Reading a minibinder's interface with a Streptomyces DsbA family protein

The starting design is a helical minibinder of 69 residues, modelled against a DsbA family protein from Streptomyces.

Target: MNDSTAAQPAPRPILEVWCELQCPDCRTALTDLRALRARYGDRLELRLRHFPLEKHKHAFAAAQAAEEAAVQGQGWPYAEAVLERIAELDAEGERFLVRLAGEMGLDAEEFDTALIDGRHILIVDADQAEGKAIGVTGTPTYVVDGRRLDGGKSQEGLRERVEEIADRLLAAS

Starting binder: MSKEEAFEKLRKYFDKQGLEQLIKNLKRIKDEKQRERVIKENAEQLKKRKGLSEDEVKEIRELLRELVQ

Structure prediction before any mutation:
């Protein structure tokens, strides 16, 4: 029931990417996400949704770091950089997260402060709670047009399924 | 209201683990102005992302303050 706003114009399609930044499968997904961004540009919004897995020691901190990067205007670039460099996250934890921010020209002191004070804890936690409620059990999981898509053991075909839905939504608008 | 009641009200929005971590972090912050800023930032981010009303944001902030006293 989402009806008090039903008269509003149809929003631009959103692809929610339920993701964990210490997850090798999410790193593998970057190829598809970059292809989707190249194909649709601003016509498809890619939205990072946090689903940190307990088995990955630094995933919760990495999600908070991505939120701070988003505040500083570089959310997706930062998240992608963390995924490209999971081995450094594994080895160094939060120290890597702050160093990476500095390497990207972000305010590393504010990053360090944000990870210490916990200003992004609740949005990460709320994402995780919502993910569990809608049936997310692993990452990456895509949600578009109310449909939850995952690849099981393989991500082959997932981009094409997203493209089919996005093309349909864009044609109908 | 009791701290247990405040915690349970917040559980409507959040998982237990993150909520406990935030409370722990807030209690370590000695500067009241900084503590309030962290509370505000968490609540405002939720307003934007989860579509909470001003009243809901105000309630979350008040509940967090209760838990860290």
């Amino acid at each position: 029931m989402n009806d008090s706003t039903a008269a509003q114009p149809a929003p631009r399609p959103i692809l929610e990417v339920w993701c964990e930044l210490q997850c090798p499968d999410c790193r593998t997904a970057l190829t598809d996400l970059r292809a989707l961004r190249a194909r649709y540009g601003d016509r498809l919004e890619l939205r990072l949704r946090h689903f940190p897995l307990e088995k990955h020691k630094h995933a919760f901190a990495a999600a908070q770091a991505a939120e701070e990067a988003a505040v500083q205007g570089q959310g997706w670039p930062y998240a992608e950089a963390v995924l490209e460099r999971i081995a450094e996250l594994d080895a160094e934890g939060e120290r890597f997260l702050v160093r990476l921010a500095g390497e990207m020209g972000l305010d590393a002191e504010e990053f360090d402060t944000a990870l210490i004070d916990g200003r992004h804890i609740l949005i990460v936690d709320a994402d995780q709670a919502e993910g569990k409620a809608i049936g997310v059990t692993g990452t990456p999981t895509y949600v578009v047009d109310g449909r939850r898509l995952d690849g099981g053991k393989s991500q082959e075909g997932l981009r094409e399924r997203v493209e089919e839905i996005a093309d349909r939504l864009l044609a109908a608008s | 209201m009791s701290k247990e009641e405040a915690f349970e009200k917040l559980r409507k929005y959040f998982d237990k683990q993150g909520l406990e971590q935030l409370i722990k972090n807030l209690k370590r912050i000695k500067d009241e102005k900084q503590r309030e800023r962290v509370i505000k930032e968490n609540a405002e981010q939720l307003k934007k992302r989860k579509g909470l009303s001003e009243d809901e944001v105000k309630e979350i902030r008040e509940l967090l303050r209760e838990l860290v006293q």

The binder's second and third helices and a nearby loop sit against the target's stretch from Ile116 to Asp127, a short loop running into a helix. Hydrophobic contacts center on the target's Ile121, Leu122 and Ile123, with hydrogen bonds and salt bridges around them. All structures and effects on binding here come from a prediction model, so they are informed guesses, not measurements.

Each variant makes one replacement in the binder and is compared with the best design so far, initially the starting design.

1. Problem: Leu22 rests against the target's Ile121 and Leu122. What does arginine in place of Leu22 do? Solution: Predicted binding is much weaker. The model finds no reliable pose, probably because a long, charged side chain suits this hydrophobic spot poorly.

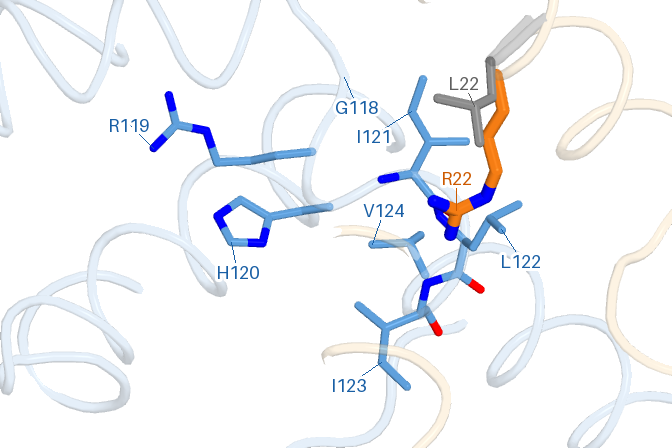
Arginine (orange) in place of Leu22 (gray), overlaid on the earlier pose near target residues Ile121 and Leu122 (blue). These views use one predicted model apiece and draw its polar contacts as dashes; only those that persist from model to model count as bonds in the text.

2. Problem: Asn42 hydrogen-bonds to the target's backbone at Gly118, Arg119, Ile121 and Leu122. What about glutamine in place of Asn42? Solution: The variant is far less likely to bind, by the model, and has no dependable pose. Glutamine keeps the amide, but its extra carbon presumably carries that group out of register with the backbone.

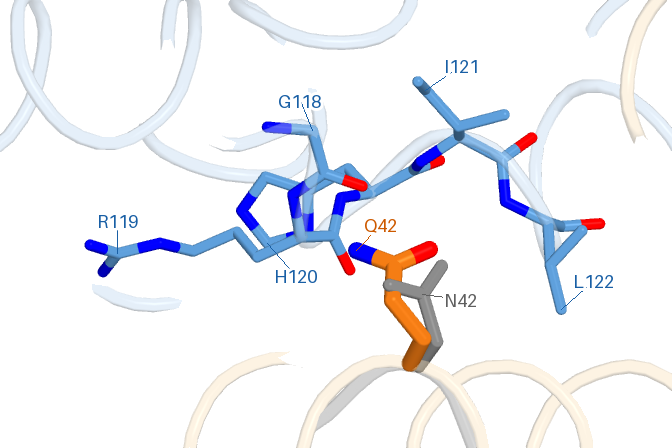
Glutamine in place of Asn42, overlaid on the earlier pose near target residues Gly118 to Leu122.

3. Problem: Gln45 hydrogen-bonds to the target's Glu67 and His120 and touches Ile123. How does tyrosine in place of Gln45 fare? Solution: It is expected to reduce affinity sharply. No convincing pose emerges; a rigid ring may be too bulky where a flexible amide fitted.

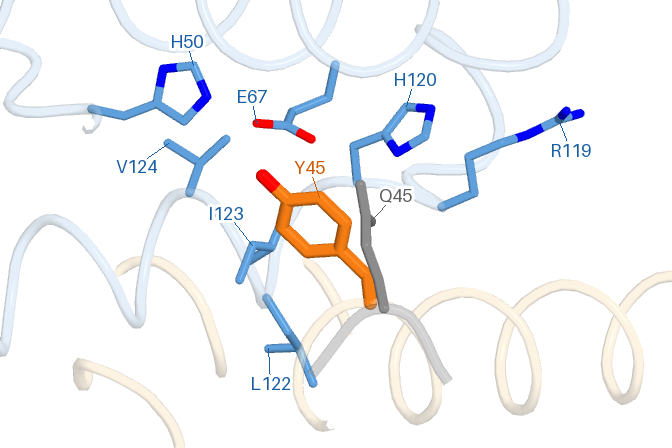
Tyrosine in place of Gln45, overlaid on the earlier pose near the target's Glu67, His120 and Ile123.

4. Problem: What happens with alanine in place of Leu22, the neighbor of the target's Ile121 and Leu122? Solution: This is expected to hurt badly. Alanine still touches Leu122 but no longer reaches Ile121, and the binder's Leu46 loses Leu122. Together with the arginine result, this suggests that the position needs hydrophobic bulk.

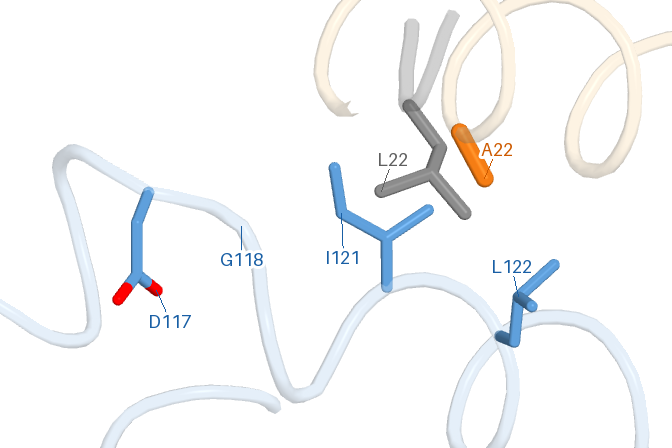
Alanine in place of Leu22, with the target's Ile121 and Leu122.

5. Problem: Gly18 only grazes the target's Phe60, Ile121 and Asp125. What comes of serine in place of Gly18? Solution: Predicted binding is far weaker. Serine contacts Phe60 and hydrogen-bonds to Asp125, but the binder shifts and its Leu22 leaves the target's Leu122. The new bond apparently cannot repay the disturbed packing.

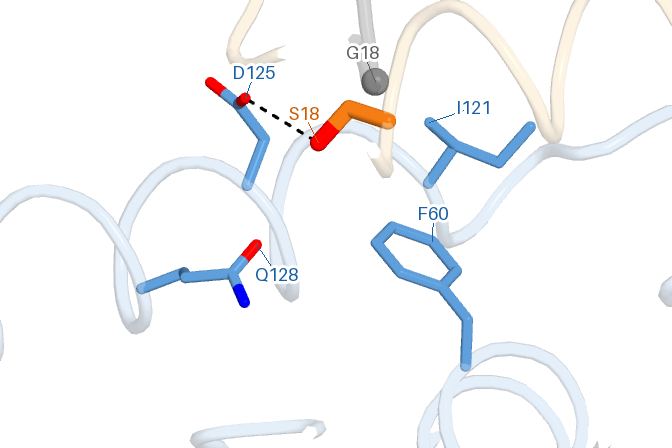
Serine in place of Gly18, with the target's Phe60, Ile121 and Asp125.

6. Problem: Glu41 forms a salt bridge with the target's Arg119 but also lies near the negative Asp117. What does glutamine in place of Glu41 change? Solution: Predicted binding is about the same, and the replacement is not kept. Glutamine merely brushes Asp117, so losing an attraction and a repulsion together may roughly cancel out.

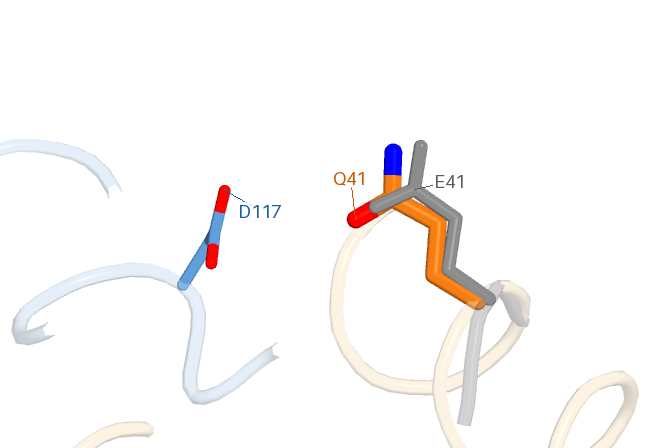
Glutamine in place of Glu41 near the target's Asp117, with the earlier binder overlaid on the new pose.

7. Problem: Gln21 leans on the target's Ile121. What is the effect of phenylalanine in place of Gln21? Solution: It is expected to enhance affinity, and this variant becomes the best design so far. The ring contacts both Ile121 and the target's Phe60, likely covering that hydrophobic patch better than an amide can. The binder's Asn25 and Gln34 also gain hydrogen bonds to the target's Asp117, while its Gln45 loses the one to Glu67.

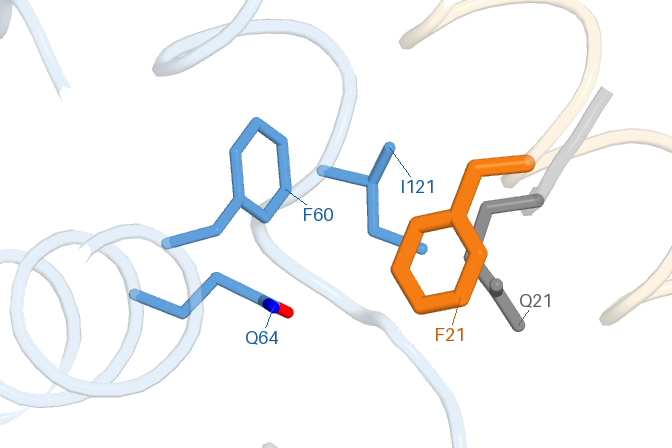
Phenylalanine in place of Gln21, with the target's Phe60, Gln64 and Ile121.

8. Problem: With Phe21 present, the backbone of Gly18 hydrogen-bonds to the target's Asp125. How does alanine in place of Gly18 do? Solution: Predicted binding is weaker. The methyl group meets the target's Phe60 and Asp125, the pose moves, and the binder's Leu22 again loses Leu122. Even a small side chain seems to obstruct the close approach glycine allows.

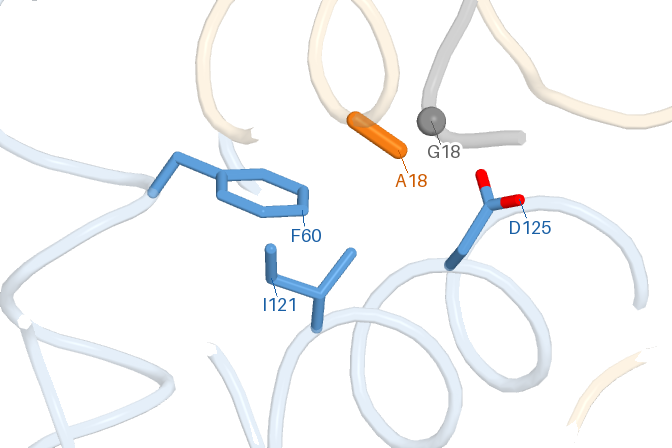
Alanine in place of Gly18, with the target's Phe60, Ile121 and Asp125.

9. Problem: Asn42 still bonds to the target's backbone from Gly118 to Leu122. What follows from histidine in place of Asn42? Solution: The model makes this variant much less likely to bind. The binder shifts, and of those hydrogen bonds histidine keeps only the one to Gly118. Its ring probably cannot reproduce the geometry of a short amide.

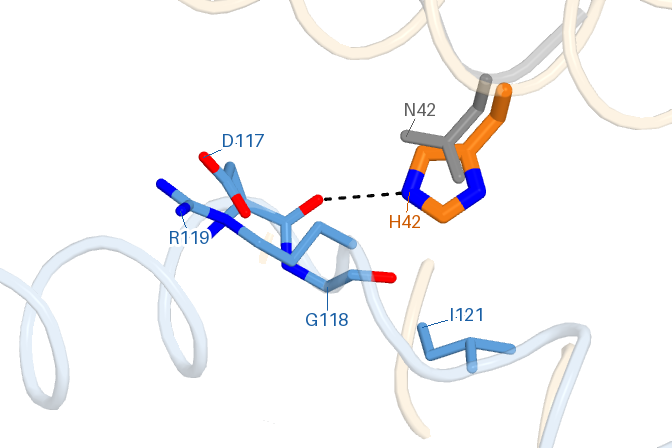
Histidine in place of Asn42 near the target's Gly118, Arg119 and Ile121, with the earlier binder overlaid.

10. Problem: Phe21 lies against the target's Phe60 and Ile121. What about arginine in place of Phe21? Solution: A large drop in affinity is expected. Arginine keeps both contacts and adds a salt bridge to the target's Asp125, though the binder's Gln34 loses its bond to Asp117. The patch appears to value an aromatic surface above an added charge pair.

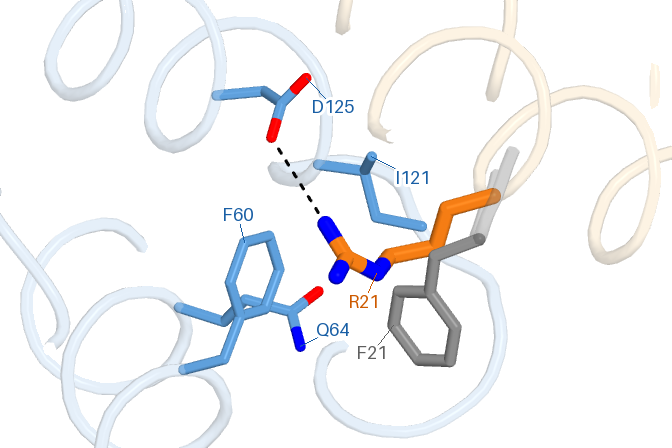
Arginine in place of Phe21, with the target's Phe60, Ile121 and Asp125.

11. Problem: The binder's Ile60, in its fourth helix, has only a glancing contact with the target's Leu122. What does methionine in place of Ile60 do? Solution: Predicted binding is much weaker. Methionine makes no consistent target contact, and the binder's Asn25 and Gln34 lose their bonds to Asp117. Altered packing within the binder could be responsible, but the contacts leave the cause unclear.

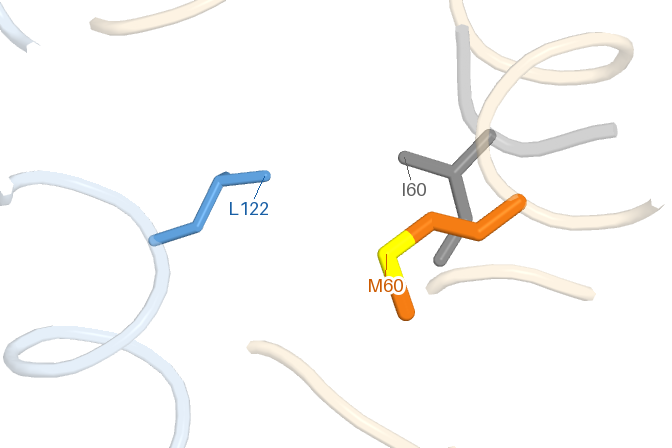
Methionine in place of the binder's Ile60, with the target's Leu122.

12. Problem: Tyr13, in the first helix, skims the target's Ala126 and Ala129. How does histidine in place of Tyr13 fare? Solution: It is expected to hurt considerably. Histidine skims the same residues, and although some hydrogen bonds disappear elsewhere, the contacts do not readily explain so large an effect.

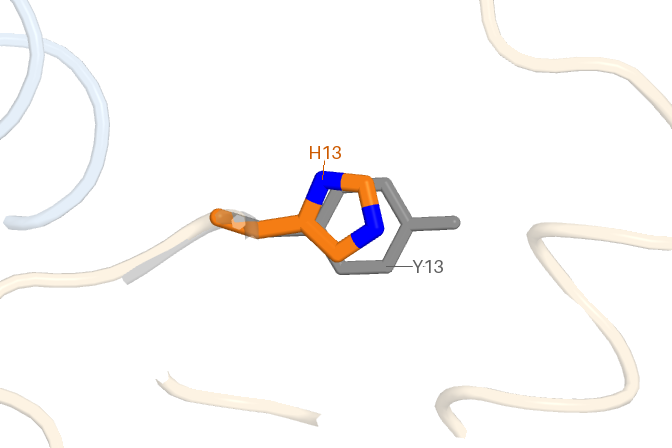
Histidine in place of Tyr13, with no target residue near enough to draw.

13. Problem: Gly18 meets the target's Asp125 through its backbone. What happens with tyrosine in place of Gly18? Solution: This variant is far less likely to bind, by the model, which cannot settle on a pose. As with serine and alanine, the likely trouble is lack of room.

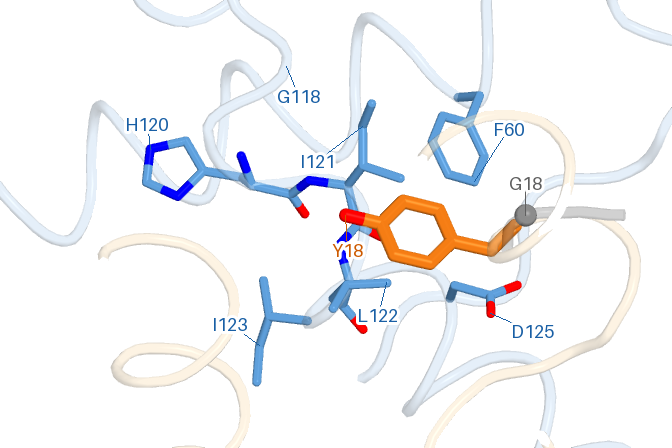
Tyrosine in place of Gly18, overlaid on the earlier pose near the target's Phe60, Ile121 and Asp125.

14. Problem: Leu22 contacts the target's Ile121 and Leu122, now with Phe21 beside it. What does arginine in place of Leu22 do in this setting? Solution: Predicted binding is again far weaker, with no trustworthy pose. The neighboring ring does not seem to make a charge here any more welcome.

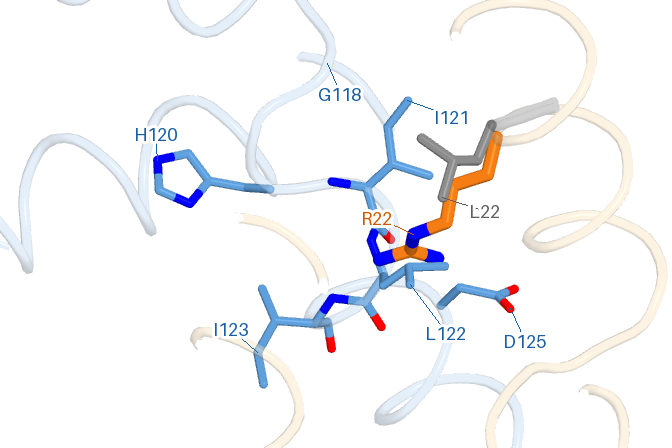
Arginine in place of Leu22, overlaid on the earlier pose near the target's Ile121 and Leu122.

15. Problem: Phe14, in the binder's loop, sits against the target's Leu122 and Ala126. What comes of methionine in place of Phe14? Solution: Predicted binding is stronger, making this the best design so far. Methionine keeps only the Leu122 contact, and the binder's Asp15 loses its salt bridge to the target's Lys132. Meanwhile the binder's Asn42 and Arg49 gain packing against the target's Arg119 and Asp127, respectively. A flexible side chain may let the third helix settle better, though the contacts alone do not establish this.

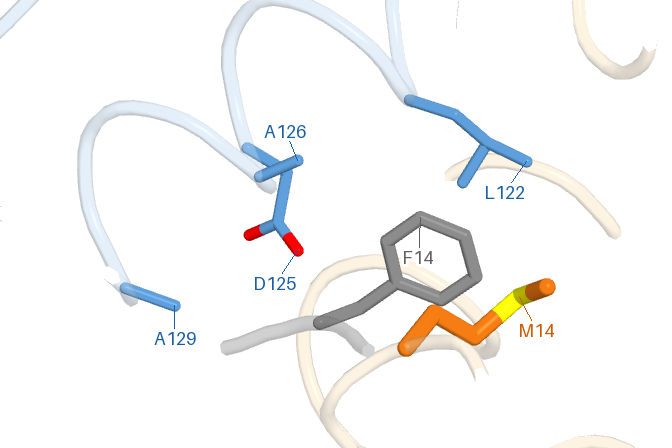
Methionine in place of Phe14, with the target's Leu122, Asp125 and Ala126.

16. Problem: In the design carrying Met14 and Phe21, Asn42 retains its bonds to the target's backbone. What is the effect of histidine in place of Asn42 here? Solution: It is expected to reduce affinity greatly. Again only the bond to Gly118 survives, the pose slips, and the binder's Leu22 loses Leu122. The site seems closely matched to asparagine.

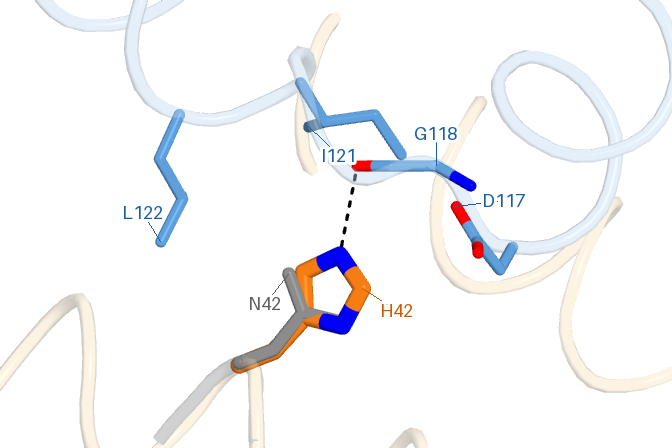
Histidine in place of Asn42 near the target's Gly118, Ile121 and Leu122, with the earlier binder overlaid.

The best design overall carries phenylalanine in place of Gln21 and methionine in place of Phe14. Its predicted binding is much stronger than the starting design's, and the model is confident of its interface.

Final binder: MSKEEAFEKLRKYMDKQGLEFLIKNLKRIKDEKQRERVIKENAEQLKKRKGLSEDEVKEIRELLRELVQ

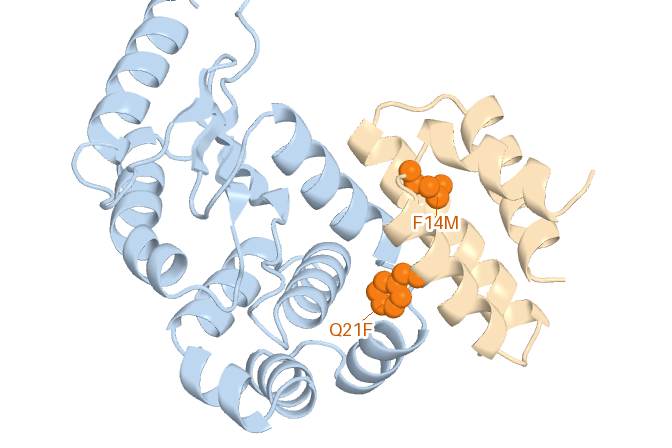
The final complex, with the target pale blue, the binder pale orange and the replaced side chains as orange spheres.

So what does this target want? The predictions favor hydrophobic cover for its Phe60, Ile121 and Leu122, supplied by the binder's aromatic Phe21, bulky Leu22 and flexible Met14, with Leu46 alongside. They favor asparagine at binder position 42, bonding to the target's backbone from Gly118 to Leu122, and glutamine over tyrosine at 45, beside the target's His120. Position 18 does best as glycine. The binder's Arg49 forms salt bridges with the target's Glu67 and Asp127, though it was never varied, while the charge on the binder's Glu41 appears dispensable.

The predictions argue against arginine at binder positions 21 and 22, shrinking Leu22, adding a side chain at 18, or enlarging Asn42. They also favor keeping the binder's Tyr13 and Ile60, despite how little either touches the target. In these models, a new hydrogen bond or salt bridge does not make up for a poorer fit at the hydrophobic center.